# Mutating a minibinder against MbtH

The target is the protein MbtH from *Mycobacterium bovis*.

Target sequence: MSTNPFDDDNGAFFVLVNDEDQHSLWPVFADIPAGWRVVHGEASRAACLDYVEKNWTDLRPKSLRDAMAED

Starting binder sequence: PKKPLTKKDVAEILGRIQFVRILLKQPGVSKEEIKKYVKDIKDIYNYLKERKDINTLDKEIKKELIEQIKELYEEFKDDPYKDIIADLLQ

A model of the two together, with the target as the first chain:
Amino acid sequence: MSTNPFDDDNGAFFVLVNDEDQHSLWPVFADIPAGWRVVHGEASRAACLDYVEKNWTDLRPKSLRDAMAED
Amino acid sequence: PKKPLTKKDVAEILGRIQFVRILLKQPGVSKEEIKKYVKDIKDIYNYLKERKDINTLDKEIKKELIEQIKELYEEFKDDPYKDIIADLLQ
């Protein structure tokens, strides 16, 4: 009956980003979690994932990147 | 040999983790329904645990995702959510 919203190619999504520069796919009908902000959308699942591919340049959380750079 | 985790994979996984967190805090969502989404995260956790390390970046990303799933468990392991989250790390 109901499917997982994250698998719905016909669904509408946001891309969210947190303070660690991590990116997340998010269904638009759900409340935005604390600590995350919308940076893209409302758009198709494919468009949001394409945004993630093009815009999330370093998968390492910001705190890890900062720790490694102190060397 | 397996491919590294992609940015798209990670974004979907992070979203699924946060979605369960939101559902656990919402009144009126059935425990039975939330358990379906917890099951998906359990499958992801087991996949990540069984995944062979492909390179240093992939290893660090896997470690971060596992830590996020463990944090989800720790946040909700006590009442009233215990019966929903109990199997997450098993």
């Amino acid at each position: 009956m109901s499917t997982n919203p994250f698998d719905d190619d016909n669904g509408a999504f946001f891309v969210l980003v947190n303070d660690e520069d991590q990116h997340s796919l998010w269904p638009v009908f759900a409340d935005i979690p604390a600590g995350w902000r919308v940076v893209h959308g409302e758009a198709s699942r494919a468009a949001c994932l394409d945004y993630v591919e093009k815009n999330w340049t370093d998968l390492r959380p910001k705190s890890l990147r900062d720790a490694m750079a102190e060397d | 040999p397996k491919k590294p985790l992609t940015k798209k994979d990670v974004a979907e996984i992070l979203g699924r983790i946060q979605f369960v967190r939101i559902l656990l805090k919402q009144p009126g969502v059935s425990k039975e329904e939330i358990k379906k989404y917890v099951k998906d995260i359990k499958d992801i956790y087991n996949y990540l645990k069984e995944r062979k390390d492909i390179n240093t970046l992939d290893k660090e990303i896997k470690k971060e995702l596992i830590e996020q799933i463990k944090e989800l468990y720790e946040e909700f392991k006590d009442d009233p959510y215990k019966d929903i989250i109990a199997d997450l790390l098993q």

Every structure and outcome here is a computed prediction, and none is measured.

## Helix 1 and helix 3

What does I22V do, given that binder Ile22 rests against the target's Trp26 and Pro33? Predicted binding is unchanged, so the starting design remains the baseline, the best design so far. Valine reaches both rings, which suggests that isoleucine's extra carbon adds little.

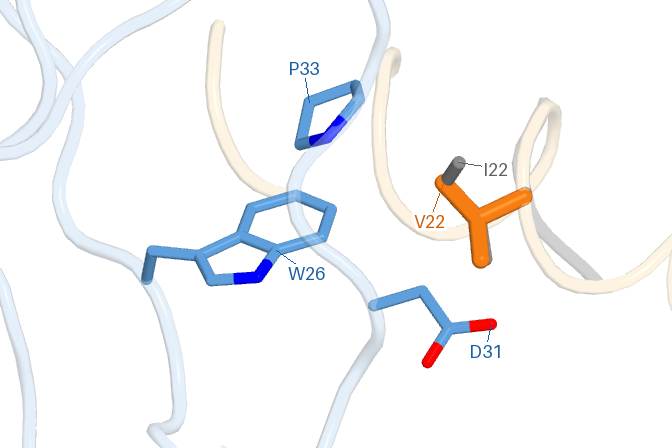
I22V near target Trp26, Asp31 and Pro33, with the old side chain gray, the new one orange and target residues blue. Here and below, any dashes link polar atoms that lie close in one sampled model; some don't hold up in repeat predictions, and the text doesn't count them.

How about R16K+E64D? Binder Arg16 hydrogen-bonds to target Asn4, touches Phe6 and forms a salt bridge with Asp7, while binder Glu64 hydrogen-bonds to target Gln22 and touches Pro61. The variant comes out level in the prediction and is set aside. Lysine keeps only the Phe6 contact and aspartate only the Gln22 bond, though preserving both charges may soften the change.

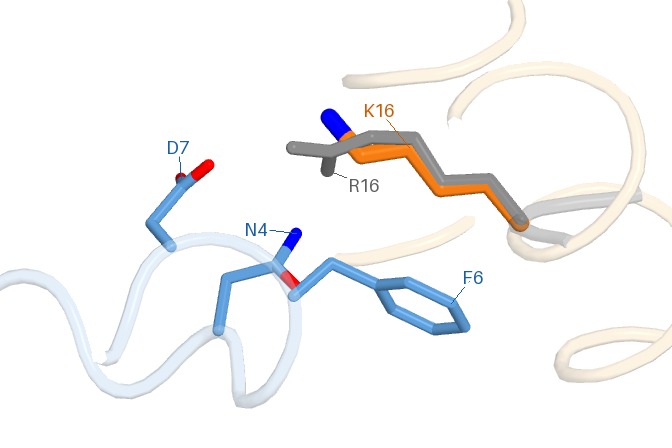
R16K beside target Asn4, Phe6 and Asp7.

What happens with L57Y, where the binder's helix 3 leucine only grazes target Arg60? Computed binding goes up, and the mutation joins the baseline. Tyrosine lies against Arg60 and hydrogen-bonds to target Asp58 and the backbone of Leu59. Its long ring and hydroxyl probably suit this loop by reaching polar groups that leucine cannot bond with.

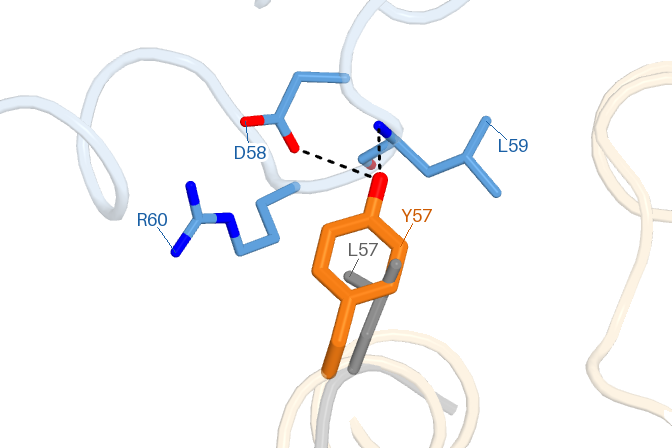
L57Y with target Asp58, Leu59 and Arg60.

## Helix 2 and the target's N-terminus

Does K36H matter, when binder Lys36 just brushes target Ser2? Predicted affinity holds steady, and lysine stays. Histidine makes the same faint contact, so this position seems peripheral.

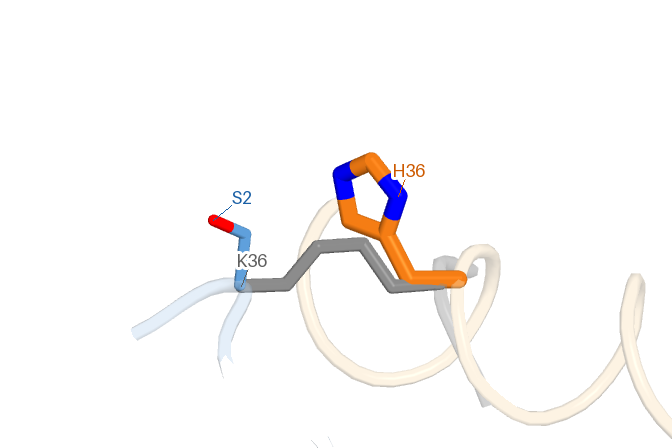
K36H next to target Ser2.

## Along helix 1, and around target Gln22

Binder Lys7 lies against target Glu53, Trp56 and Leu59 and hydrogen-bonds to the backbone of the first two, so what follows from K7F? The variant comes out behind in the prediction and is dropped. Phenylalanine contacts target Trp56 through Leu59 but cannot make those bonds, and binder Glu64 loses its bond to target Gln22. The rigid ring may fit this site poorly and shift the surrounding interface.

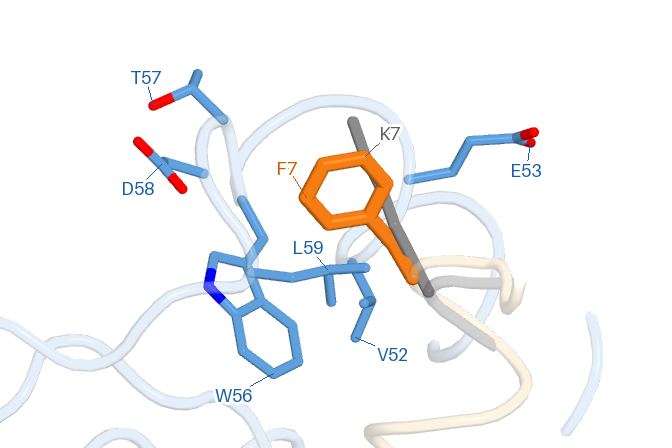
K7F among target Glu53, Trp56, Thr57, Asp58 and Leu59.

What of E12I+R51M? Binder Glu12 forms a salt bridge with target Arg45 but sits near the similarly charged Asp7, while the binder's loop residue Arg51 has no lasting target contact. Predicted binding is improved, and both mutations are carried forward. Ile12 nestles against target Leu25 and Leu49, and Met51 still has no steady partner. Relief of charge repulsion is a plausible cause, although neither mutation is tested alone.

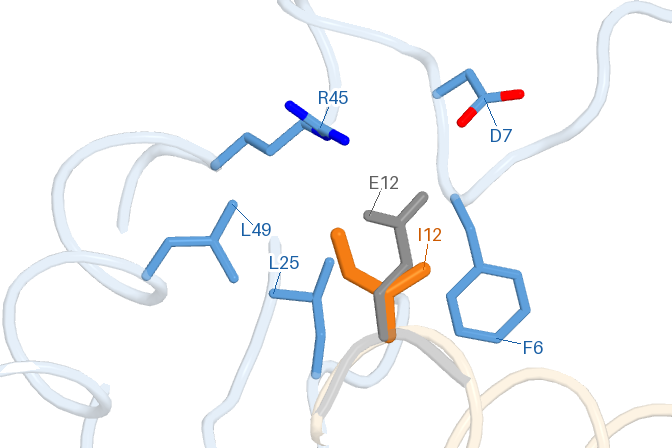
E12I with target Asp7, Leu25, Arg45 and Leu49.

How does E64D fare alone, shortening the binder glutamate that meets target Gln22 and Pro61? It ties with the baseline by the score and is not kept. Aspartate holds both contacts, so the extra length appears unnecessary here.

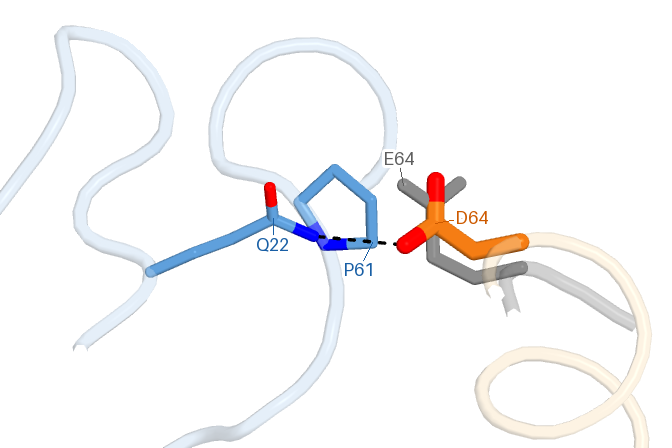
E64D beside target Gln22 and Pro61.

What comes of G15V+Q26K? Binder Gly15 hydrogen-bonds through its backbone to target Ser24, and binder Gln26 hardly reaches target Asp31. Computed binding goes down sharply, and the pair is rejected. Val15 keeps the bond and presses against target Phe6, Leu25 and Trp26, while Lys26 has no stable contact. Nearby, binder Ala11 loses its contact with target Ser24 and its backbone bond to Leu25, suggesting that valine wedges the helix away.

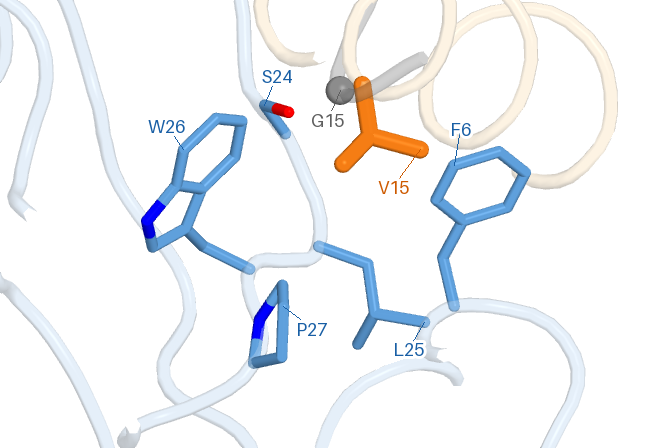
G15V among target Phe6, Ser24, Leu25, Trp26 and Pro27.

And G15V by itself, at that same glycine bonded to target Ser24? Predicted binding is again greatly reduced, so glycine stays. No reliable bound arrangement emerges, leaving no new contacts to interpret. Valine alone is enough for the loss, probably because the helix sits too close to the target for a branched side chain.

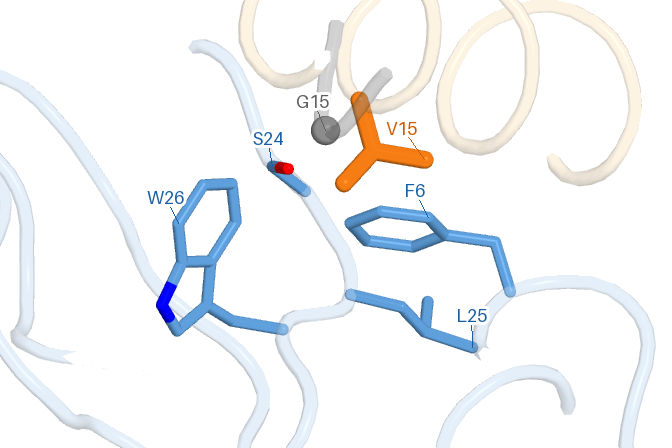
G15V with target Phe6, Ser24, Leu25 and Trp26.

Where does K8T+I12N land, given that both binder residues touch target Leu49 and Ile12 also meets target Leu25? Predicted affinity is about the same, and the baseline stands. Threonine retains Leu49, while asparagine only skims target Phe6, Leu25 and Arg45. This hints that avoiding a negative charge at position 12 matters more than hydrophobic packing.

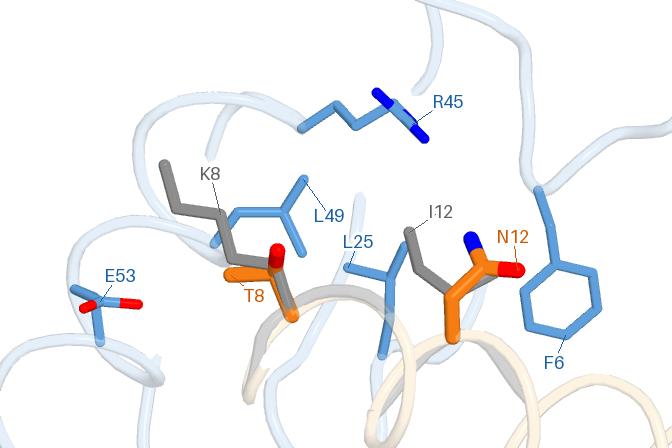
K8T+I12N near target Phe6, Leu25, Arg45, Leu49 and Glu53.

Does K8T alone, replacing the lysine against target Leu49, change anything? Computed binding stays level, and the mutation is left out. Threonine covers the same leucine, so neither length nor charge seems essential here.

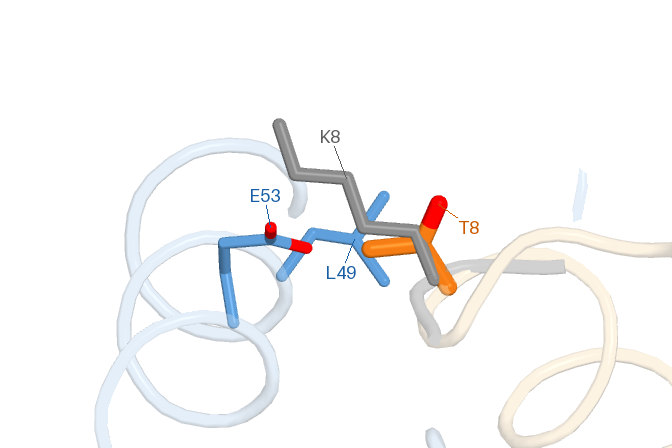
K8T beside target Leu49 and Glu53.

## Helix 3 and the target's aromatic patch

What does E60I do where binder Glu60 leans on target Leu64? Predicted affinity increases, and this variant becomes the baseline. Isoleucine touches both Leu64 and the target's Arg60. A hydrophobic side chain likely suits the leucine and the carbon stem of the arginine better than an acid does.

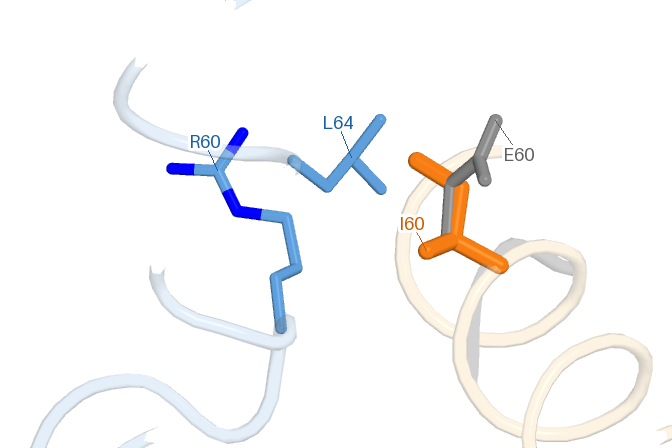
E60I with target Arg60 and Leu64.

On this baseline, how does E64D affect the binder's link to target Gln22 and Pro61? Predicted binding is unchanged, and glutamate remains. Aspartate again keeps both partners. Elsewhere, binder Arg16 and Tyr57 each lose a hydrogen bond while Ile60 reaches target Met68, with no evident net effect.

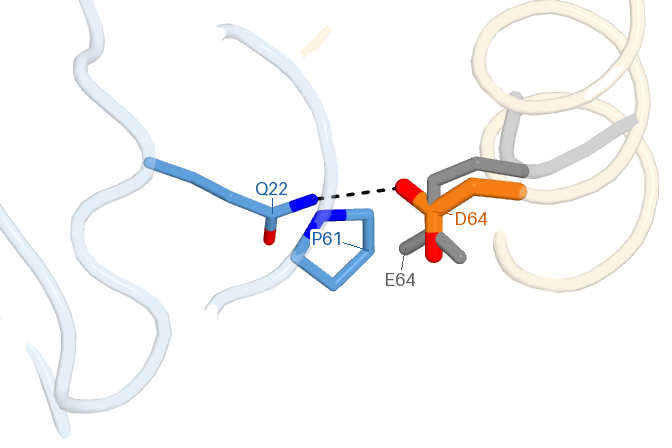
E64D near target Gln22 and Pro61.

What about F19V+E64H? Binder Phe19 spreads across target Pro5, Phe6, Trp26, Pro27, Phe29 and Ala30, while binder Glu64 meets target Gln22 and Pro61. This variant is inferior by the score and is discarded. Histidine preserves glutamate's contacts, but valine reaches only Phe6 and Trp26, and binder Leu14 loses target Gln22 and Trp36. An underfilled aromatic pocket is the likely cause, though F19V is not tested separately.

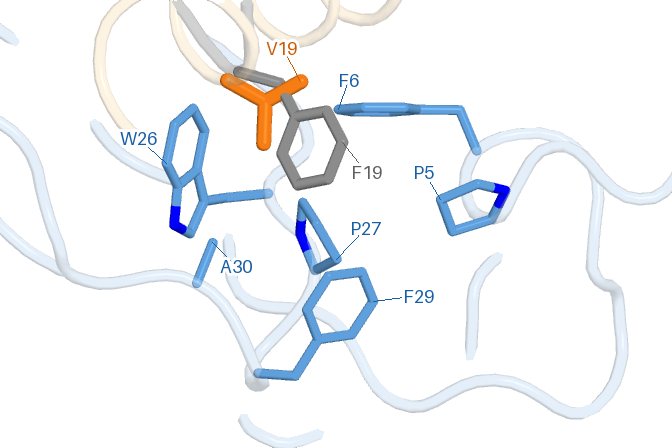
F19V among target Pro5, Phe6, Trp26, Pro27, Phe29 and Ala30.

How does the site respond to E64W, which replaces the glutamate bonded to target Gln22 and touching Pro61? The prediction is a draw, so the baseline holds. Tryptophan rests against both without the hydrogen bond, suggesting that the bond is dispensable or that packing makes up for it.

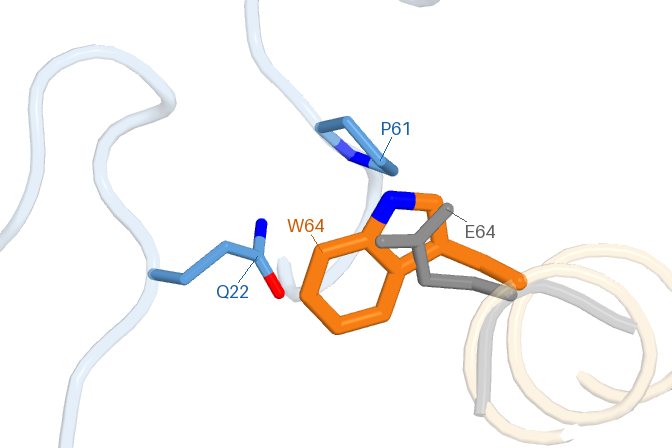
E64W against target Gln22 and Pro61.

## The charged side chains of helix 1

What results from K7S+I22V? Binder Lys7 bonds to the backbone of target Glu53 and Trp56 and touches Leu59, while binder Ile22 meets target Trp26 and Pro33. Computed binding hardly moves, and neither mutation is adopted. Valine keeps its partners, serine touches only Leu59, and binder Lys8 gains a possibly compensating salt bridge to target Glu53. The lost bonds alone therefore may not explain the earlier K7F result.

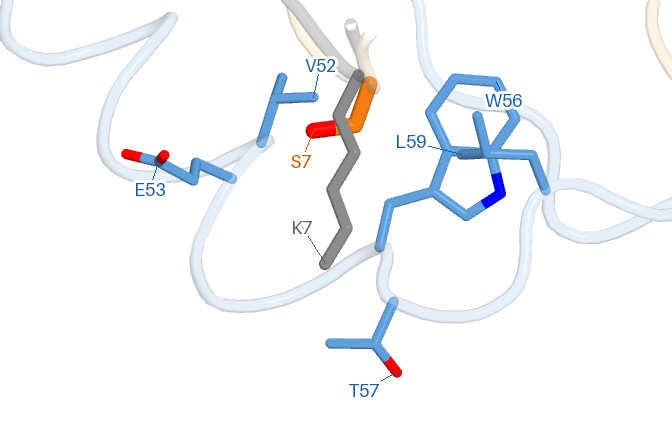
K7S with target Val52, Glu53, Trp56, Thr57 and Leu59.

What does R16K do alone, at the arginine engaging target Asn4, Phe6 and Asp7? It matches the baseline by the score, and arginine stays. Lysine gives up the Asn4 bond but keeps the Phe6 contact and the Asp7 salt bridge, apparently an adequate substitute.

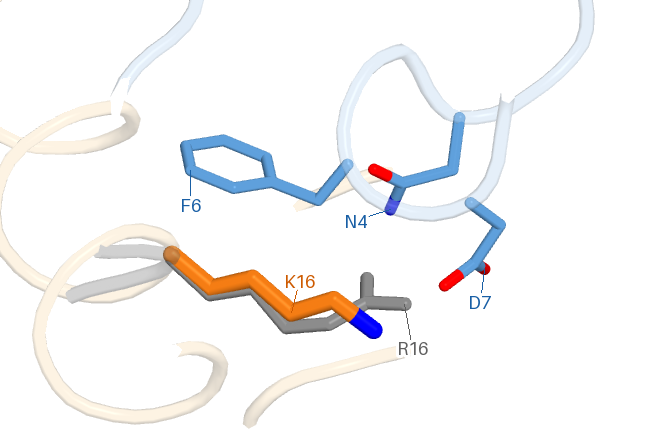
R16K near target Asn4, Phe6 and Asp7.

And R16K+E64D on the present baseline, where the arginine meets target Asn4, Phe6 and Asp7 and the glutamate meets target Gln22 and Pro61? Predicted affinity decreases, and the pair is not kept. The new side chains retain all those partners except Asn4. Elsewhere, binder Lys7 loses its packing with target Trp56, Ile12 its contact with target Leu25, and Tyr57 its bond to target Asp58. Small losses may add up, but the contacts do not clearly explain why the same pair is neutral in the starting design.

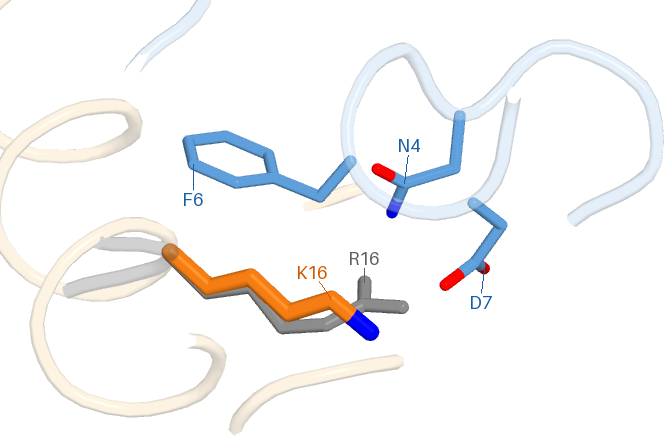
R16K, from the paired variant, with target Asn4, Phe6 and Asp7.

## The whole interface

The best design carries E12I+R51M+L57Y+E60I and comes out far ahead of the start in the prediction, with a confidently modelled interface.

Final binder sequence: PKKPLTKKDVAIILGRIQFVRILLKQPGVSKEEIKKYVKDIKDIYNYLKEMKDINTYDKIIKKELIEQIKELYEEFKDDPYKDIIADLLQ

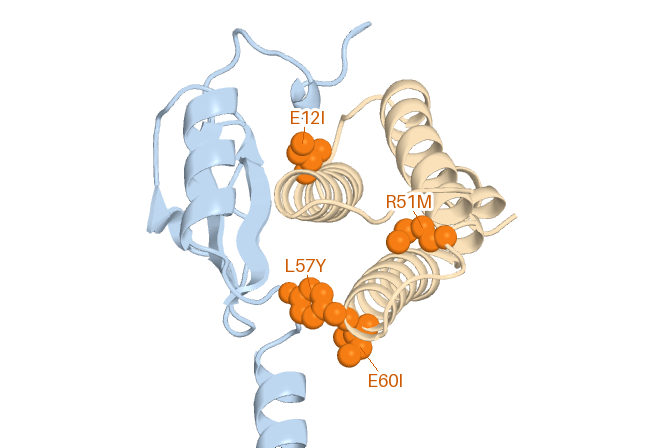
The final complex, with the target pale blue, the binder pale orange and the side chains that differ from the start as orange spheres.

The predictions favor a binder whose helix 1 lies tight against target Ser24 through Trp26, with Ala11 and Gly15 making backbone hydrogen bonds. A large aromatic at binder position 19 appears to suit the neighboring pocket, and an uncharged residue at 12 seems preferable near target Asp7, though both readings rest on paired mutations. At binder position 16, a positive side chain pairs with that same aspartate, and arginine is the safer choice.

On helix 3, the predictions favor tyrosine at 57 to bond with the target's Asp58 and Leu59, and hydrophobic isoleucine at 60 against its Arg60 and Leu64. Binder positions 8, 22, 36 and 64 tolerate the single mutations tried. The predictions argue most strongly against valine at 15, and also against phenylalanine at 7, shortening 16 and 64 together in the final design, and probably shrinking 19.